# Shaping a nanobody against the Prs ADP-ribosylating antitoxin

The target is the Prs ADP-ribosylating antitoxin from Sphingobium sp. Its binding site combines hydrophobic helical surfaces with an acidic loop.

Target sequence: MSELETGARKAQGKGTPPFAYKALYRASPVDRIGVIKKGVAASDLKRFIAALHVDQKVMFDALNLKTATVNKKAANNQPLSTEDSERVLGLAKLVGQLEDMVEESGETDGFDAPEWLSSWLRQPLPALGGVNPIDLLDTMEGQAVVSRALAQIQSGAFA

Starting nanobody: QVQLQESGGGLVQPGGSLRLSCAASGFLLWAYSMSWVRQAPGEGREWVSSINQSGGKIFYAKSVKGRFTIARDNVKNTLYLLMDSLKSDDTAVYYCAKGKNNNTGEFDSWGQGTQVTVSS

Modelled complex:
């Protein structure tokens, strides 16, 4: 199925995720930069947020996105800015990181990585001094902290 | 294939302590909410404690708060329930339960249970 047909099926949502999360996570930095500079379609962002099973305002605030700006760009078939796209794709990359961790370690049947991640992001982490990881998503430095905290789940620290 | 195996139950006197273990295989314990549920003779199942994913939230039933501690070891893929100050009404079969995902109290897998008996 072509990339254009995948885009045409976006209204169905469930069968085709808005991003190839694990591929994005595993991509080279140069390939990720290319995707970031191309920009995220506002419609793909909305499908992505829906897949997280969380209120749109909560996630837009977490990513420092303005609803009016997103809606205007969606209506005009315009991509998000490079800066906004980087934060959005960074979150998608975290979903891919989670998919990679779970696939390597065991059973994945029925596992909903976007939903799991969005729930985990909204819980306080002792390793972060009780900070909710969702509050760190508005900068790329913060997203790097969140990525490390996610990876450390497998190190065997007691919860 | 998801499997849960409880152990560590036994006969104790009131005021005693026990540590229950639940060895999990076929899935990552930290990827799901995990719970302890107990069933006393002639009663329905009673939720005891839950732990969400690593670094998440821990919850206790009012009847056990302050006496029981839920914990997990992600390396050993094992869930624990540390029970202190045991009372006769803690007598029950204790089950380890796997949540469907990290956001729900719905369970999709159970162990066979381990008997805890508290008698003077």
């Amino acid at each position: 199925m072509s990339e254009l047909e995948t885009g045409a099926r976006k209204a169905q949502g469930k069968g085709t995720p808005p991003f190839a999360y694990k591929a994005l996570y595993r991509a080279s930095p140069v390939d990720r930069i290319g995707v970031i500079k191309k920009g995220v379609a506002a419609s793909d962002l909305k499908r992505f947020i829906a897949a997280l099973h969380v209120d749109q305002k909560v996630m837009f605030d977490a990513l420092n996105l303005k609803t009016a700006t997103v809606n205007k760009k969606a209506a005009n078939n315009q991509p998000l800015s490079t800066e906004d796209s980087e934060r959005v794709l960074g979150l998608a990359k975290l979903v891919g990181q989670l998919e990679d961790m779970v696939e390597e370690s065991g059973e994945t049947d029925g596992f909903d990585a976007p939903e799991w991640l969005s729930s985990w992001l909204r819980q306080p982490l002792p390793a972060l001094g009780g900070v909710n990881p969702i509050d760190l998503l508005d900068t790329m430095e913060g997203q790097a902290v969140v990525s490390r905290a996610l990876a450390q789940i497998q190190s065997g620290a007691f919860a | 294939q998801v499997q849960l195996q409880e152990s560590g139950g036994g006969l104790v006197q009131p005021g005693g302590s026990l540590r229950l273990s639940c060895a999990a295989s076929g899935f990552l314990l930290w990827a799901y909410s995990m719970s302890w549920v107990r069933q006393a003779p002639g009663e329905g199942r009673e939720w005891v404690s839950s732990i969400n994913q690593s670094g998440g939230k821990i919850f206790y039933a009012k009847s056990v708060k302050g006496r029981f501690t839920i914990a997990r070891d992600n390396v050993k893929n094992t869930l624990y329930l540390l029970m202190d100050s045991l009372k006769s009404d803690d007598t029950a079969v204790y089950y380890c339960a796997k949540g469907k995902n990290n956001n729900t109290g719905e369970f999709d897998s159970w162990g066979q249970g381990t008997q805890v008996t508290v008698s003077s």

All structures and changes in binding here are computed, not measured. Numbering is sequential along each chain, and replacements are always in the binder, whose binding loops are CDR1, CDR2 and CDR3.

## CDR2 and its neighbors along the target's W116 helix

Against the running best, initially the starting nanobody, Q to H at position 53 likely wins slightly on binding. The glutamine rests against target W116 and W120. Histidine keeps W116 and adds hydrogen bonds, including one to target E115, which may explain the gain. H53 is carried forward.

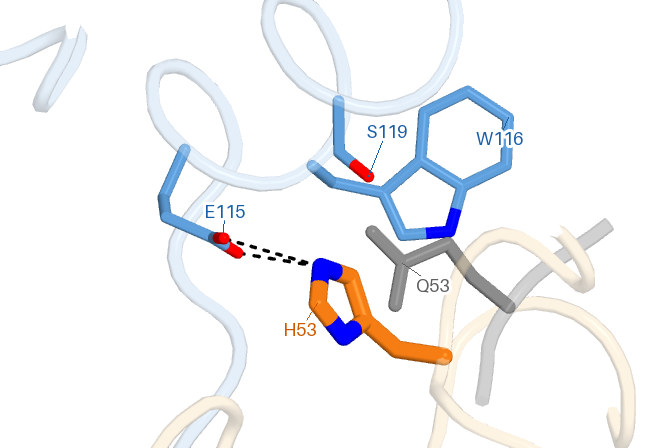
Q to H at position 53 near target E115, W116 and S119, with the old side chain gray, the new one orange and target residues blue. Here and below, any dashes link polar atoms that lie close in one sampled model; a bond that most other predictions lack is treated as absent in the text.

What Y to W at position 32, G to N at 56 and I to T at 58 do together is reduce predicted binding. Tryptophan still touches target F111 but lacks the tyrosine's hydrogen bonds to the backbone of target E107 and D109, a plausible cost. Binder N56 bonds to the backbone of target P124, while position 58 makes no lasting contact. The running best stands.

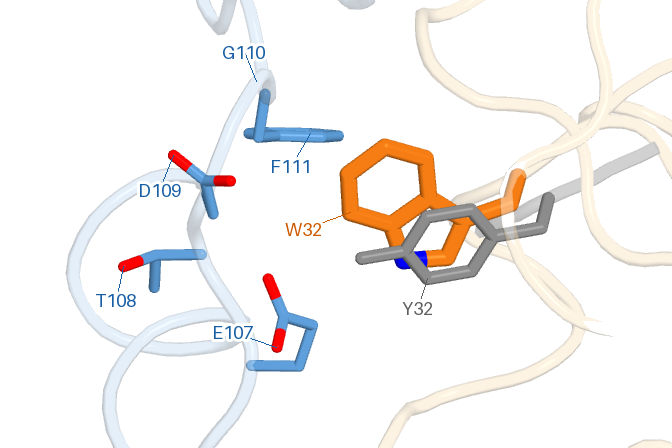
Y to W at position 32 beside target E107, D109, G110 and F111.

With G to T at position 55 and N to Q at 102, the binder is expected to bind slightly more strongly. Threonine settles against target Q123, which glycine only grazes, and position 102 in CDR3 moves from target D112 to E115. Either replacement could be responsible, and both are kept.

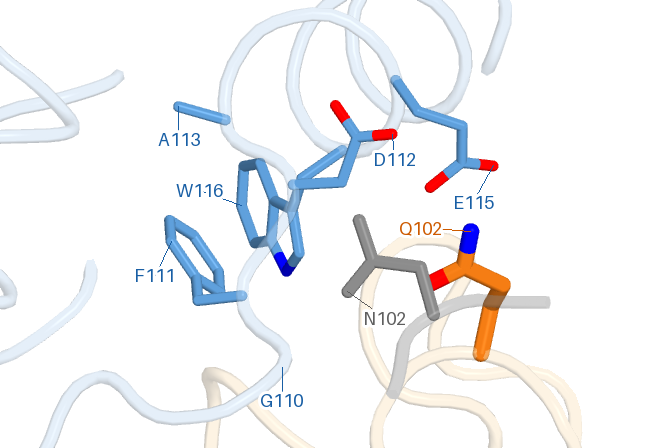
N to Q at position 102 near target D112, E115 and W116.

Here is the call for S to A at position 54, K to E at 57 and N to T at 101: predicted binding is up. Serine touches only target W116, whereas alanine also meets S119 and W120, suggesting that a small nonpolar group suits this aromatic surface. Binder E57 has no stable contact, and T101 gives up a hydrogen bond to the backbone of target G110. All three are kept, though their contributions cannot be separated.

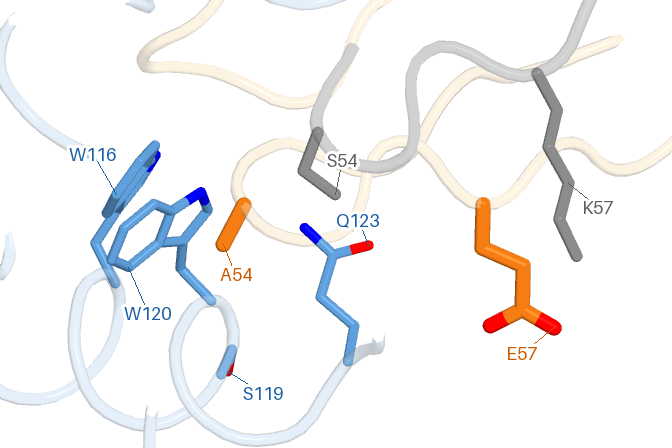
S to A at position 54 and K to E at 57, with target W116, S119, W120 and Q123.

## CDR1 and CDR2 at the hydrophobic patch

In the predictions, Y to I at position 32 with A to V at 54 appears to compromise binding severely. The old residues cover target F111, W116, S119 and W120. The candidate cannot be placed reliably on the target, so lost aromatic packing and crowding by valine remain guesses. It is dropped.

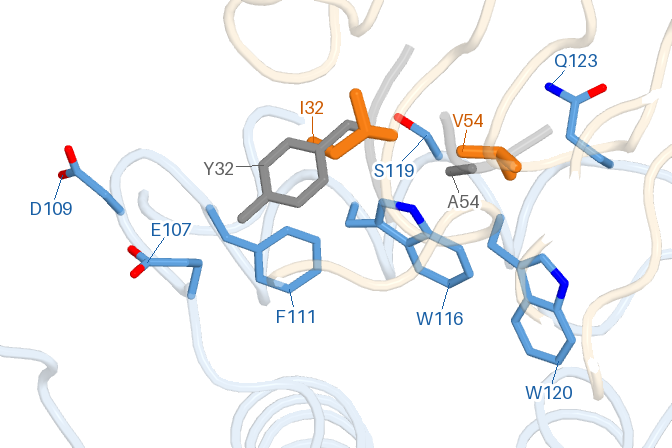
A to V at position 54 and Y to I at 32, with target F111, W116, S119 and W120.

The likely effect of W to L at position 30, Y to K at 32 and H to Y at 53 is that binding gets much weaker. In the running best, binder W30 lies against target L98, M101, W116, I153 and Q154. Leucine may be too small for that space, but the neighboring contacts with target F111 and E115 are also at stake, and no trustworthy structure settles the cause. None is kept.

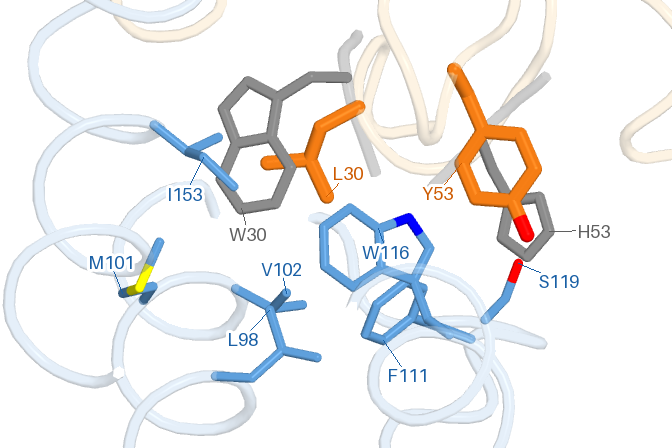
W to L at position 30 and H to Y at 53, with target L98, M101, W116 and I153.

Against the running best, F to S at position 27, L to N at 28 and F to Y at 59 likely lose heavily on binding. Serine only brushes target E107, where phenylalanine packs. Asparagine bonds to the backbone of target M101 but loses leucine's contacts with target V102 and Q154. The whole binder shifts, and its Y59 meets target E5. Reduced CDR1 packing may be the cause, and the candidate is discarded.

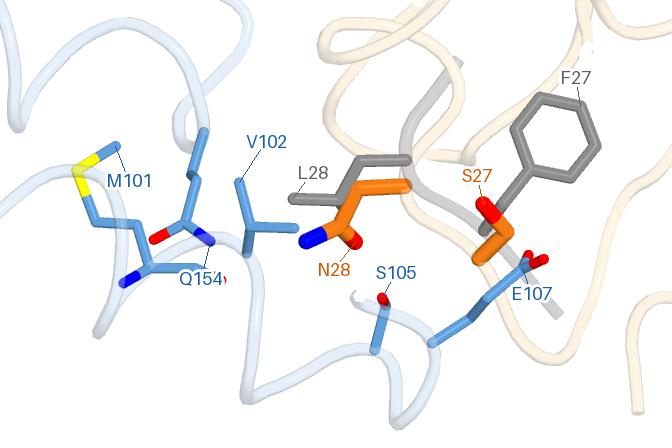
L to N at position 28 and F to S at 27, with target M101, V102, S105 and E107.

## The interface margins and the acidic loop

What L to I at position 29, N to K at 52 and I to T at 58 do is boost predicted binding. None of these positions holds a steady contact before or after, so direct contacts do not explain the result. The effect may be indirect, since binder W30 and Y32 regain hydrogen bonds to target W116 and D109, respectively. All three join the running best.

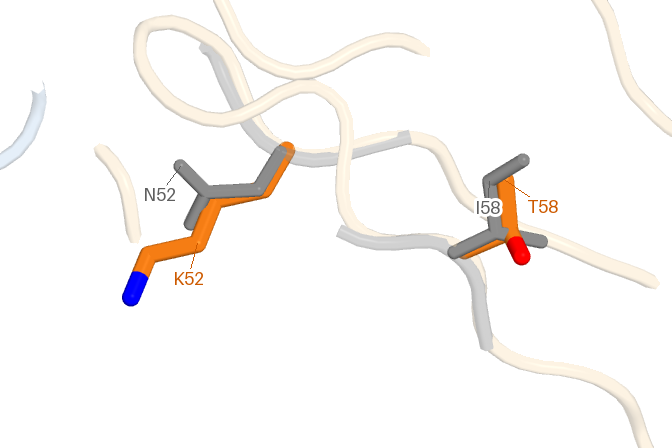
I to T at position 58 and N to K at 52, with no target residue close enough to draw.

With T to S at position 55, the binder is expected to bind less strongly. Threonine touches target S119 and Q123, while serine keeps only Q123. This isolated replacement suggests that threonine's methyl group supplies useful packing, and T55 stays.

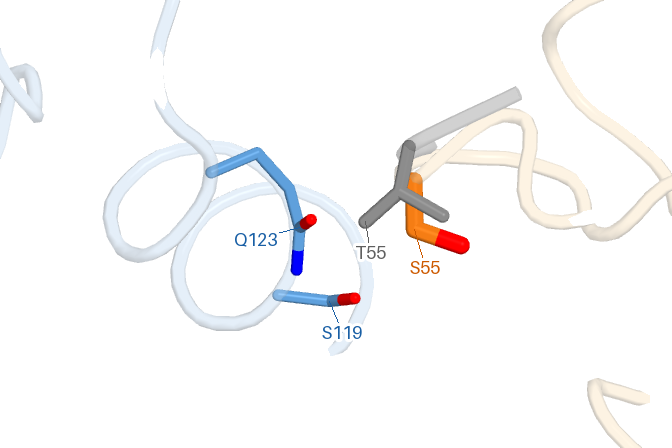
T to S at position 55 beside target S119 and Q123.

Here is the call for F to E at position 27: predicted binding is sharply down. Phenylalanine only skims target E107, but glutamate puts a negative charge beside that acidic residue. Repulsion is a likely contributor, and losing the ring may also unsettle CDR1, where binder L28 lets go of target V102. F27 stays.

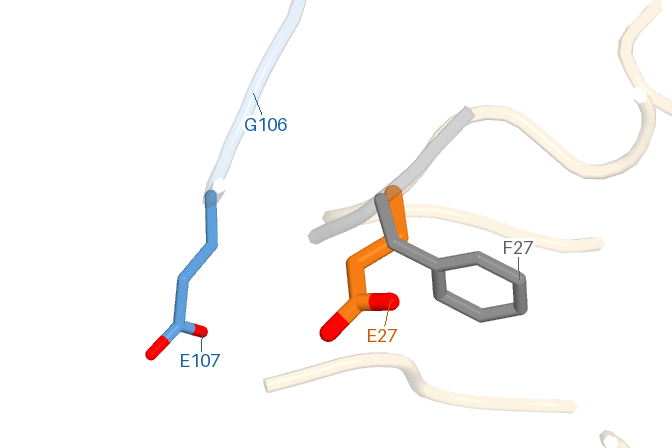
F to E at position 27 beside target G106 and E107.

## Around target S105, S119 and W120

In the predictions, G to K at position 26, L to S at 28 and H to Y at 53 together appear to be neutral. Position 26 keeps its backbone hydrogen bond with target E107. Serine exchanges leucine's packing for hydrogen bonds to target S105, and tyrosine bonds to target S119 instead of E115 while still touching W116. These trades may cancel, and the running best is unchanged.

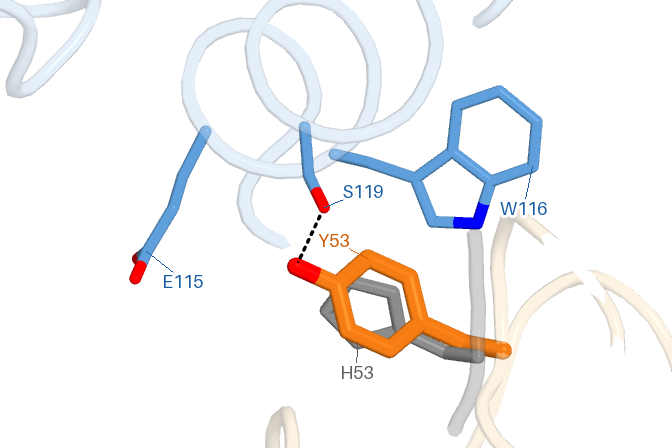
H to Y at position 53 near target E115, W116 and S119.

The likely effect of A to W at position 54 with T to Q at 55 is that binding gets far weaker. Tryptophan reaches target I153 and glutamine bonds to the backbone of target P124, but both positions lose target S119. Binder H53 also loses its bond to target E115 and its packing against W116, suggesting that the added bulk displaces it. Neither is kept.

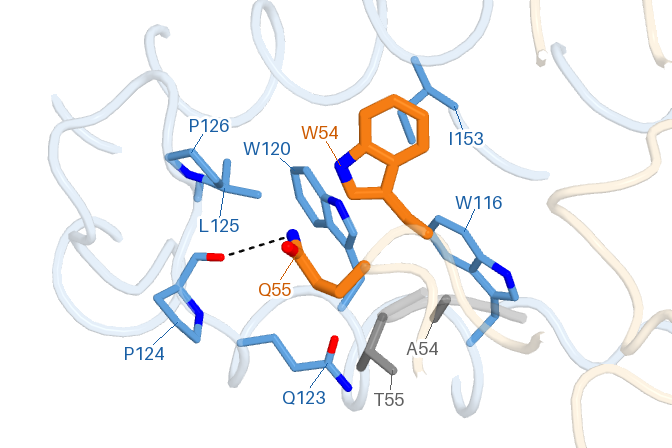
A to W at position 54 and T to Q at 55, with target W116, W120, Q123, P124 and I153.

Against the running best, T to S at position 55, T to I at 58 and D to S at 108 likely tie on binding. Serine at 55 again loses target S119, and the other two positions have no lasting contact before or after. They may offset its cost, though the contacts do not show how. The candidate is not adopted.

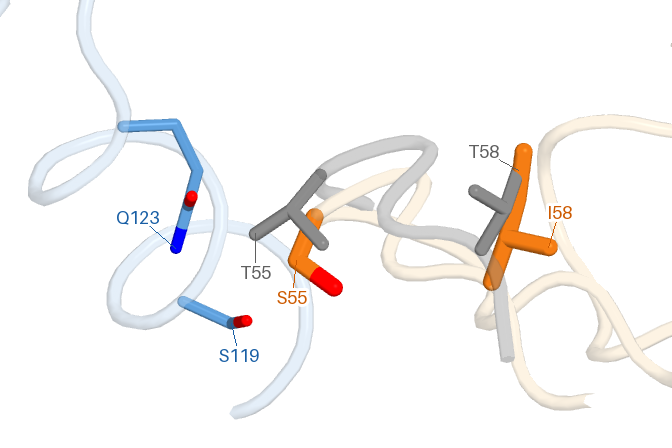
T to S at position 55 and T to I at 58, with target S119 and Q123.

What A to Y at position 54 does is greatly reduce predicted binding. Tyrosine retains alanine's partners, reaches target Q123 and hydrogen-bonds to target S119. However, binder W30 loses its contact with target V102 and its hydrogen bonds to target W116 and Q154. The large ring seems to gain local contacts at the expense of the overall fit, and A54 stays.

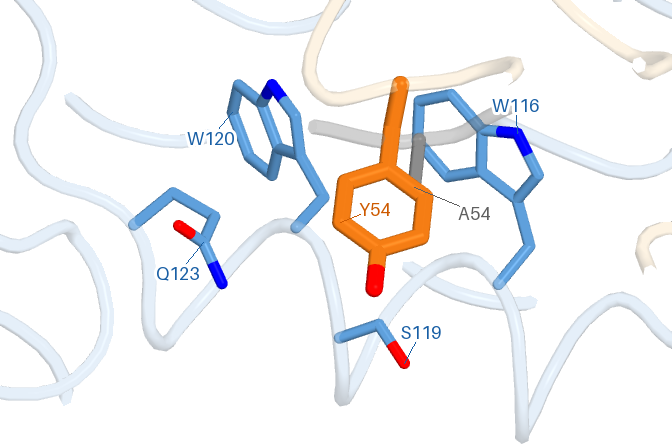
A to Y at position 54 among target W116, S119, W120 and Q123.

## The whole interface

The overall best carries I29, K52, H53, A54, T55, E57, T58, T101 and Q102. It is predicted to bind far better than the start, with moderate confidence in the modelled interface.

Final sequence: QVQLQESGGGLVQPGGSLRLSCAASGFLIWAYSMSWVRQAPGEGREWVSSIKHATGETFYAKSVKGRFTIARDNVKNTLYLLMDSLKSDDTAVYYCAKGKTQNTGEFDSWGQGTQVTVSS

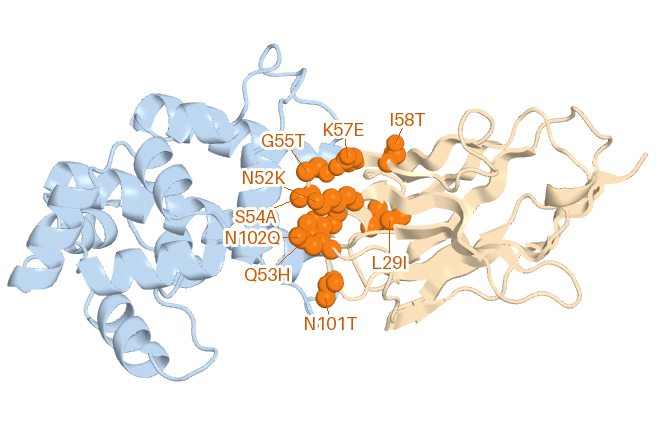
The final complex, with the target pale blue, the binder pale orange and side chains that differ from the start as orange spheres.

The predictions favor a large aromatic at binder position 30, filling the patch formed by target L98, M101, V102, W116 and I153, with binder Y32 against target F111 and the acidic loop's backbone. Neither position is varied alone, so both preferences are inferred. Along the target's W116 helix, they favor a hydrogen-bonding ring such as histidine at 53, a small alanine at 54 and threonine at 55, with binder Q102 beside target E115. They disfavor bulky side chains at 54 and giving up phenylalanine at 27 for a negative charge next to target E107.